# Substitutions in a Minibinder Directed at HlyU

The target is the transcriptional activator HlyU.

Target sequence: MSFLKSLFGGRKAADDKPAGPVKSIDHKGFAVHATPYQEGGQYQLCGVIEKEIDGETKSHRFVRADRFPGIDDAADFTLVKGQQLVDEQGDRLFK

Starting binder sequence: SLVAKLREVLVALEGNEVLAREKPYNIKIIKDLADMIQDGIEKGSLSEKELRELKDIAREFAIDVTRDNGLYELAEILENA

Here is the predicted structure of the unmutated complex.
């Protein structure tokens, strides 16, 4: 099953994979969540940036072309890319 | 349309034997994204918000891939899509 189907309502059943993000960090008031996924024996950089604005949780999902054999490395670089996006765009991520 | 530009990127990537052999997963992801967007439009299976989010993901990813592989003209086209 493609990771992309899981983004939009294909995810219902629990499996051996973690239910939440692998790693998370708070950066300048933004929650950056690393959710790398495995395909073809490697992990794709994938994450979500969230912030509560006016009582509503706003979110921005991103995927990058980089891949790693280890989940911890993929998660670490996902957090780095997420922090970079926050630094560059801030609240504009949620437009 | 974004789908048409994603298909153009796929033609360029698949026509490069080295990239097609060495980076098949990035090509597969772009193909899957284009298929999902097209299917979502044709079948009405995605809300407007879901379709917009999917298009944003696809645009960002395709730009990443084209830039990583020196396809700068295609990357610029995607930025304007």
């Amino acid at each position: 099953m493609s990771f992309l189907k899981s983004l939009f309502g294909g995810r219902k059943a629990a499996d051996d994979k973690p239910a939440g993000p692998v790693k998370s960090i708070d950066h300048k008031g933004f929650a950056v969540h690393a959710t790398p996924y495995q395909e073809g024996g490697q992990y794709q950089l994938c994450g979500v940036i969230e912030k509560e604005i006016d009582g509503e949780t706003k979110s921005h999902r991103f995927v990058r072309a980089d891949r790693f054999p280890g989940i911890d490395d993929a998660a670490d670089f996902t957090l780095v890319k997420g922090q970079q996006l926050v630094d560059e765009q801030g609240d504009r991520l949620f437009k | 349309s974004l789908v048409a530009k994603l298909r153009e990127v796929l033609v360029a990537l698949e026509g490069n034997e080295v990239l097609a052999r060495e980076k098949p997963y990035n090509i597969k992801i772009i193909k899957d994204l284009a298929d999902m967007i097209q299917d979502g439009i044709e079948k009405g299976s995605l809300s407007e918000k879901e379709l917009r989010e999917l298009k944003d993901i696809a645009r960002e990813f395709a730009i990443d891939v084209t830039r990583d592989n020196g396809l700068y003209e295609l990357a610029e086209i995607l930025e304007n899509a």

All structures and binding effects described here come from computation rather than measurement.

## 1. E53L

In essence, E53L in binder helix 4 pushes predicted binding downward. Leucine replaces a charged side chain with a hydrophobic one, but neither design docks reliably, so no contact explains the decline. The starting design remains the reference, the best design so far.

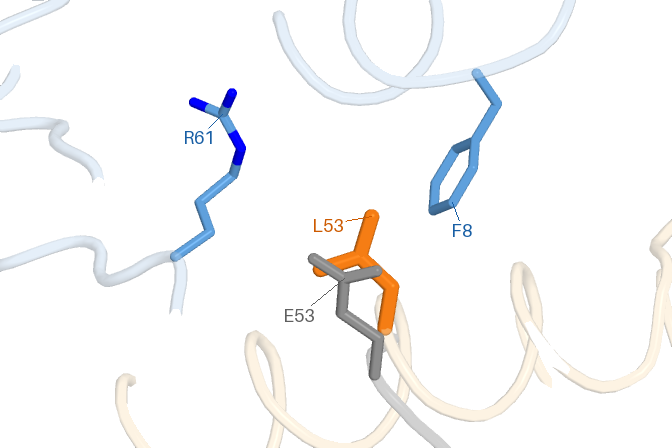
E53L near target Phe8 and Arg61, with the old side chain gray, the new one orange and target residues blue. These views use one predicted model apiece and draw its polar contacts as dashes; only those that persist from model to model count as bonds in the text.

## 2. L33F and E50I

Given L33F in helix 3 and E50I in helix 4, the expected binding is diminished. An aromatic ring and a branched hydrocarbon leave the binder's placement unresolved, and both are discarded.

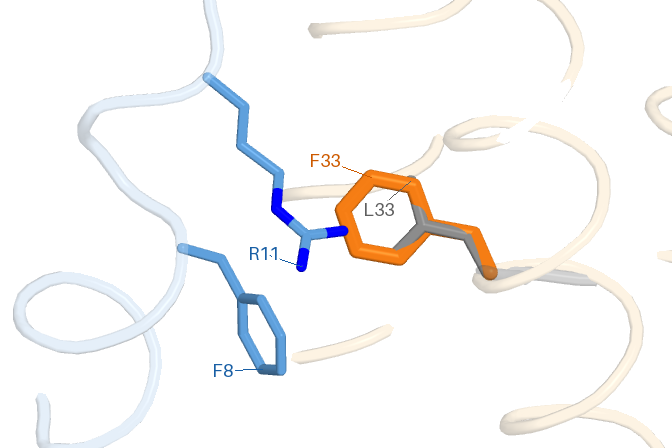
L33F near target Phe8 and Arg11, with the binders superposed.

## 3. E50N and E60N

With E50N and E60N, modelled binding weakens. Two acids on helix 4 become shorter, neutral amides, with no dependable contacts to interpret before or after. The reference stands.

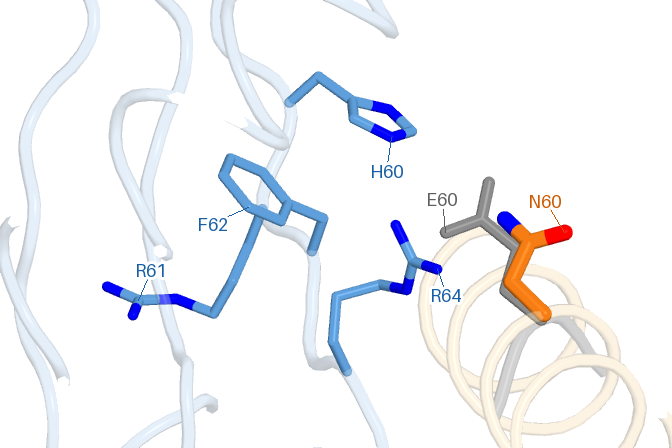
E60N beside target His60, Arg61, Phe62 and Arg64.

## 4. K28L and I29S

Together, K28L and I29S lower predicted binding. Helix 3 gains a hydrophobic side chain at one position and loses one at the next. The binding site stays uncertain, and the pair is dropped.

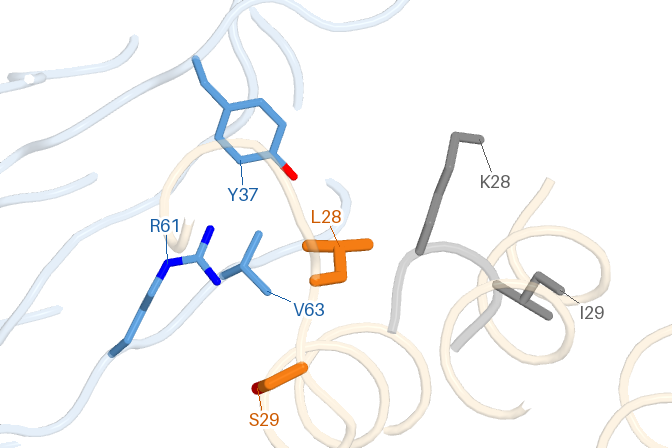
K28L and I29S in an overlay with target Tyr37, Arg61 and Val63.

## 5. N26K

Given N26K, weaker binding is expected. A long, positive side chain replaces an amide on helix 3 without defining an interface, so the cause is unclear and asparagine stays.

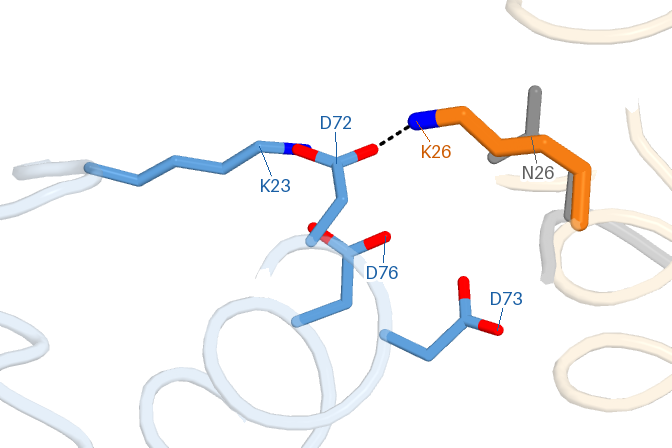
N26K near target Lys23, Asp72, Asp73 and Asp76, with the binders superposed.

## 6. Y25L and N26S

With Y25L and N26S, computed binding declines. Both helix 3 side chains shrink, but the docking is too uncertain to suggest why this costs anything. The starting design is still the reference.

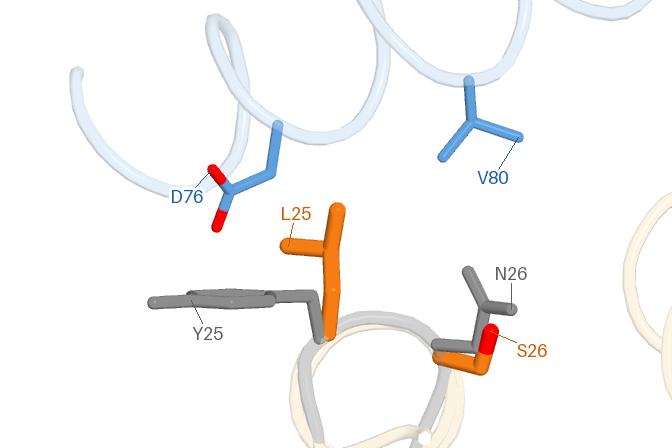
Y25L and N26S in an overlay with target Asp76 and Val80.

## 7. L33M and D56Q

Overall, L33M and D56Q push predicted binding upward, and the previously unplaced binder takes a defined position. On helix 4, Gln56 lies against target His60 and hydrogen-bonds to it and to the backbone of target Arg61. On helix 3, Met33 only grazes target Leu4.

Glutamine reaches farther than aspartate and can donate as well as accept hydrogen bonds, which plausibly suits this target strand. The step does not separate the two substitutions, however, and both enter the reference.

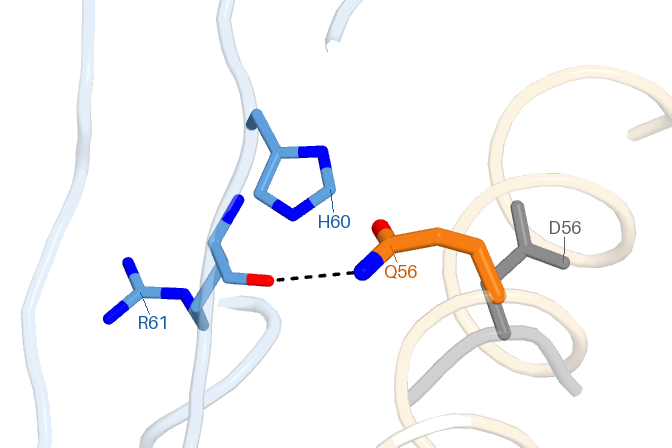
D56Q beside target His60 and Arg61.

## 8. D32G and E50R

Given D32G and E50R, the expected binding is greatly diminished. In the reference, binder Asp32 rests against target Leu4 and binder Glu50 against target Phe8; the variant has no reliable placement. Glycine removes a side chain and may loosen helix 3, while arginine reverses a charge on helix 4. Neither is kept.

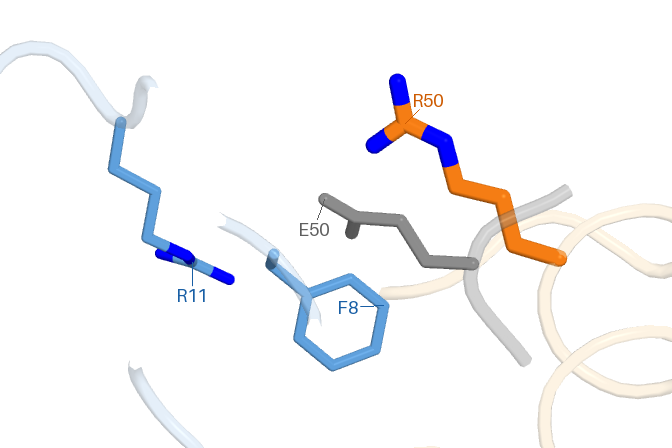
E50R near target Phe8 and Arg11, with the binders superposed.

## 9. E60Y

With E60Y, predicted binding weakens. Binder Glu60 on helix 4 forms a salt bridge with target Arg64, whereas the tyrosine variant docks uncertainly. A bulky, neutral ring cannot supply that charge pairing, which probably explains the loss. Glu60 is retained.

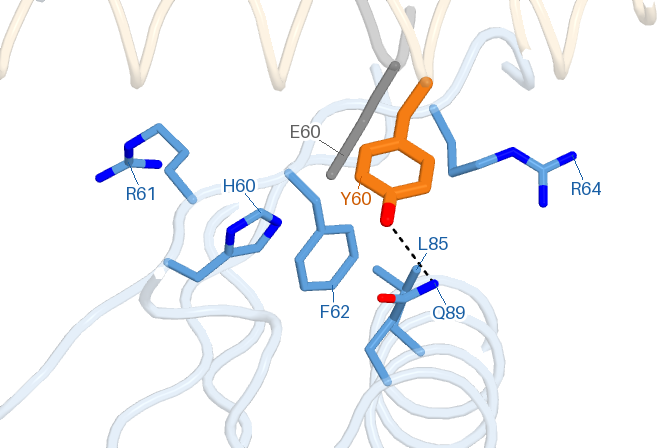
E60Y among target residues including His60, Phe62 and Arg64.

## 10. R52K and K55S

In combination, R52K and K55S drive predicted binding sharply upward. Neither original helix 4 residue touches the target consistently. Afterwards, binder Lys52 just brushes target Lys95, and binder Ser55 has no steady partner. Elsewhere, binder Val65 gains contact with target Ala65, while binder Glu50 loses its packing against target Phe8.

These modest changes do not explain so large a gain, although a shift in how the helix sits is possible. Both substitutions are carried forward.

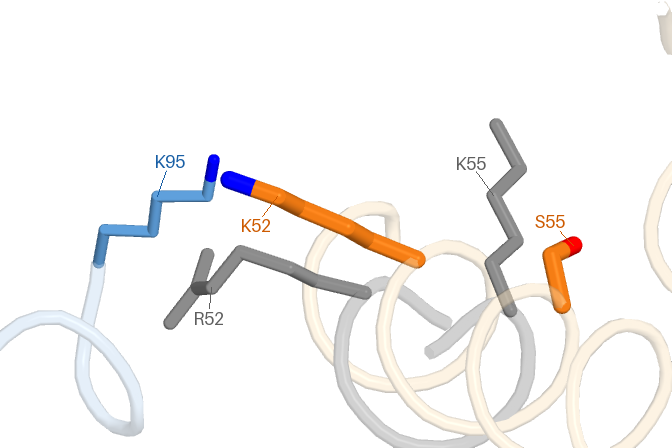
R52K and K55S with target Lys95.

## 11. Y25L

Given Y25L, improved binding is expected. On helix 3, Tyr25 lies against target Glu39, Gly40 and Arg67, and leucine keeps the contacts with Glu39 and Arg67. Binder Asn26 gives up its hydrogen bond to target Gln44, along with its backbone hydrogen bond and packing at target Ala65, and bonds to target Arg67 instead. Binder Ile29 now meets target Glu39, and binder Leu46 meets target Phe8.

The smaller side chain may let its neighbours settle more favorably. Y25L joins the reference; its different showing in step 6, alongside N26S in the starting design, suggests that context matters.

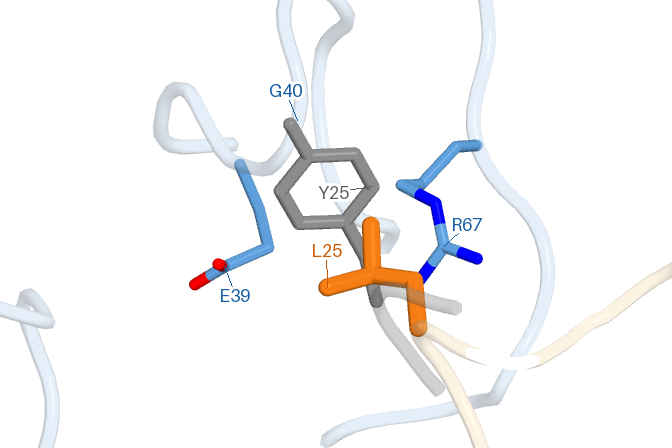
Y25L beside target Glu39, Gly40 and Arg67.

## 12. L25D and N26L

With L25D and N26L, modelled binding weakens greatly. Binder Asp25 forms a salt bridge with target Arg67 in place of leucine's packing against target Glu39 and Arg67. Binder Leu26 touches target Ala65 but cannot make asparagine's hydrogen bond to Arg67, and binder Ile29 parts from target Glu39.

The new charge pair apparently fails to repay these losses, and an acid near target Glu39 may also be unwelcome. The reference is unchanged.

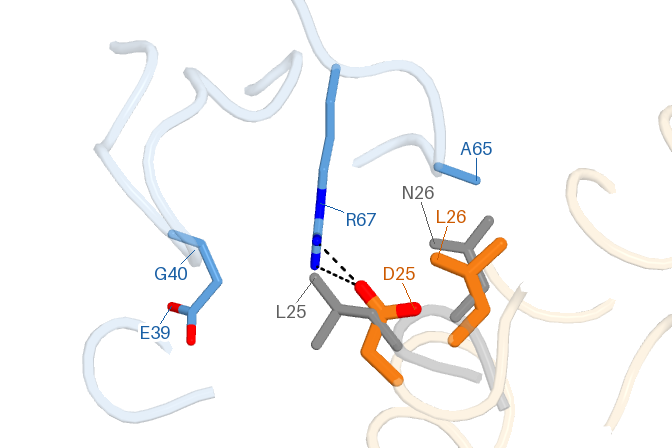
L25D and N26L with target Glu39, Gly40, Ala65 and Arg67.

## 13. M36S and D68L

Together, M36S and D68L push predicted binding steeply downward, leaving no defined interface. In the reference, Met36 on helix 3 covers target Lys5 and Phe8, while Asp68 on helix 4 sits near the like charge of target Asp66. Any relief from removing that repulsion may be outweighed by the loss of methionine's long nonpolar side chain, though the effects cannot be separated. Both are rejected.

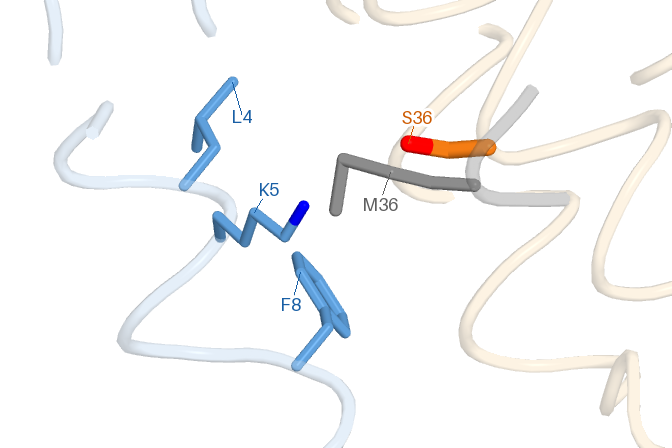
M36S in an overlay with target Leu4, Lys5 and Phe8.

## 14. S45D and E53K

Given S45D and E53K, much weaker binding is expected. Ser45, in a binder loop, lightly touches target Gly9, and Glu53 on helix 4 lies against target Phe8. The variant cannot be placed with confidence. Either the new loop charge or the reversed helix charge could disturb the fit around Phe8, and the reference stands.

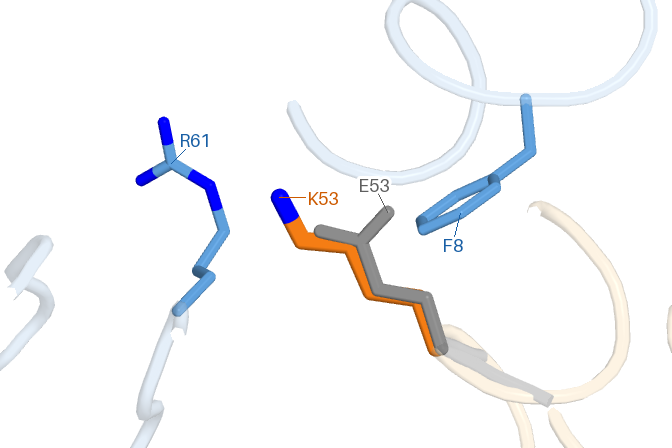
E53K near target Phe8 and Arg61, with the binders superposed.

## 15. M33L and Q56S

With M33L and Q56S, computed binding falls sharply, and the docking becomes uncertain. In the reference, binder Met33 packs against target Leu4, while binder Gln56 contacts target His60 and hydrogen-bonds to the target Arg61 backbone. Serine is probably too short for that bond, and branched leucine is less adaptable than methionine. As in step 7, the positions change together, so their shares are unknown. Met33 and Gln56 stay.

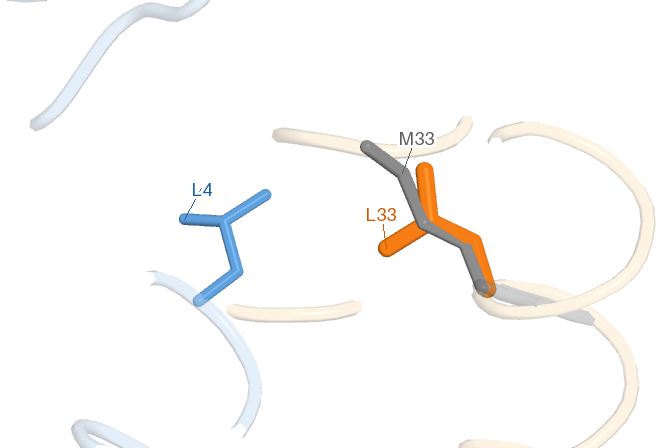
M33L in an overlay with target Leu4.

## 16. L25F and E53N

Overall, L25F and E53N send predicted binding far downward. The reference sets binder Leu25 against target Glu39 and Arg67, and binder Glu53 against target Phe8; the variant has no trustworthy contacts. A ring at position 25 may fit less well, as step 11 suggests, and asparagine offers Phe8 a shorter side chain. Neither is adopted.

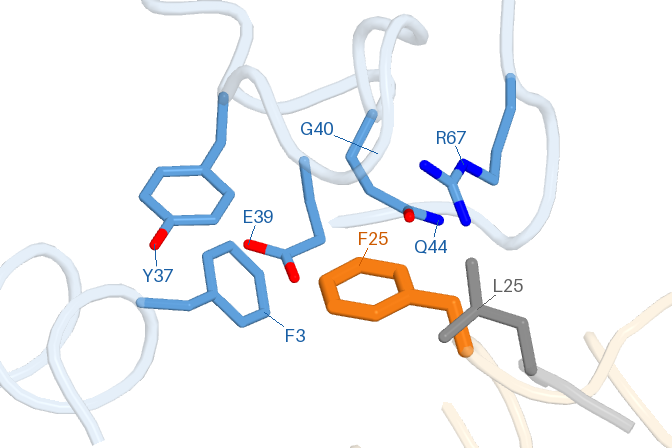
L25F among target residues including Tyr37, Glu39, Gly40 and Arg67.

## 17. S47P

Given S47P, the expected binding is diminished. Neither residue at this binder loop position makes lasting contact with the target, so contacts do not explain the result. Proline may constrain the backbone leading into helix 4. Serine is kept.

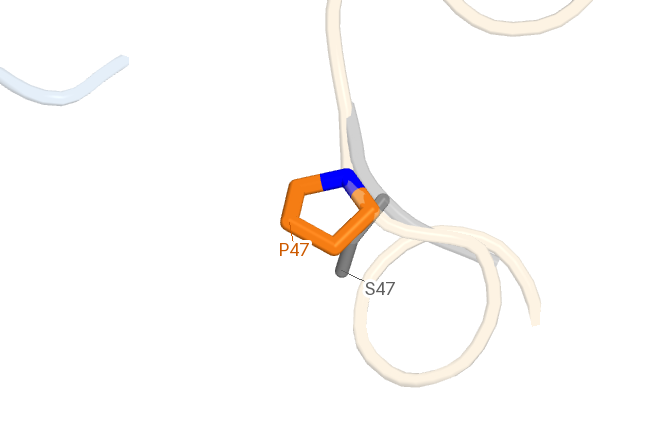
S47P, with no target residue near enough to be drawn.

## 18. I57D and F61L

With I57D and F61L, modelled binding drops steeply, and the binder loses its defined position. In the reference, Ile57 on helix 4 contacts target Phe8, Arg61 and Val63, while Phe61, a turn later, covers target Val63, Arg64 and Ala65. Aspartate would bring a charge into largely nonpolar packing, and leucine offers less surface than phenylalanine. Either could contribute, and both are discarded.

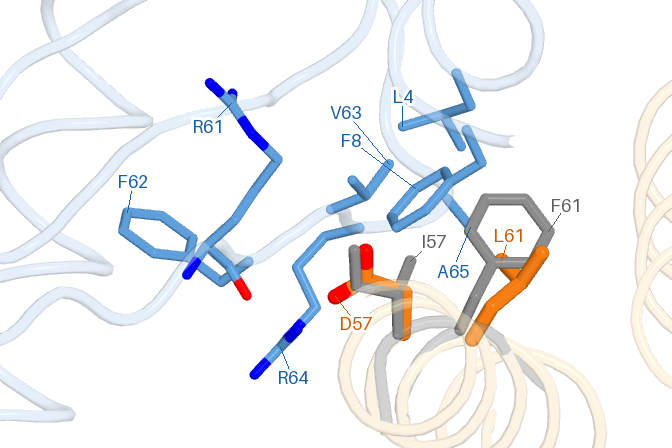
I57D and F61L in an overlay with target residues including Phe8, Arg61, Val63, Arg64 and Ala65.

## 19. Q56D and F61W

In combination, Q56D and F61W push predicted binding strongly downward, with no dependable docking. Restoring aspartate at binder position 56 probably sacrifices glutamine's contacts with target His60 and the Arg61 backbone. Tryptophan may be too large for the space that binder Phe61 occupies over target Val63, Arg64 and Ala65. The reference is retained.

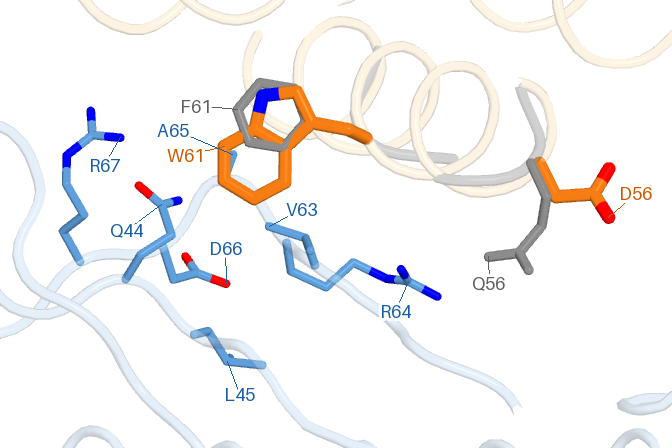
Q56D and F61W with target residues including Gln44, Val63, Arg64 and Ala65.

## The final design and what the predictions favor

The best design is the reference set in step 11, carrying Y25L, L33M, R52K, K55S and D56Q. Its predicted binding is far better than that of the starting design, and its interface is modelled with confidence.

Final binder sequence: SLVAKLREVLVALEGNEVLAREKPLNIKIIKDMADMIQDGIEKGSLSEKELKELSQIAREFAIDVTRDNGLYELAEILENA

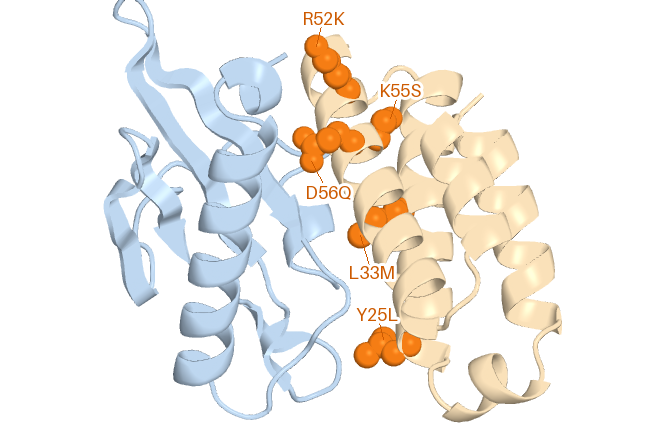
The final complex, with the target pale blue, the binder pale orange and side chains that differ from the start as orange spheres.

The predictions favor a binder that surrounds target Phe8 and lays a helix along target residues 60 to 65. In the final model, binder Met36, Leu46, Leu54 and Ile57 give Phe8 nonpolar surfaces, joined by Glu53 and, once again, Glu50. Nearby, flexible binder Met33 meets target Leu4.

Along binder helix 4, the preferred side chains are a long amide at 56 for target His60 and the Arg61 backbone, an acid at 60 for target Arg64, and a branched hydrophobic residue at 57 with phenylalanine at 61 over target Val63. Binder Lys52 and Asp64 hydrogen-bond to the target backbone at Lys95 and Ala65, respectively. Lys52 is favored together with Ser55, for reasons that remain unclear. On helix 3, leucine at 25 and a hydrogen-bonding asparagine at 26 suit the patch formed by target Glu39 and Arg67.

The predictions disfavor tyrosine in place of binder Glu60 and proline at loop position 47. Less certainly, because the evidence comes from paired substitutions, they argue against shortening binder Met36 or Gln56, placing an acid at 25 or 57, reversing the charges around target Phe8, or resizing binder Phe61.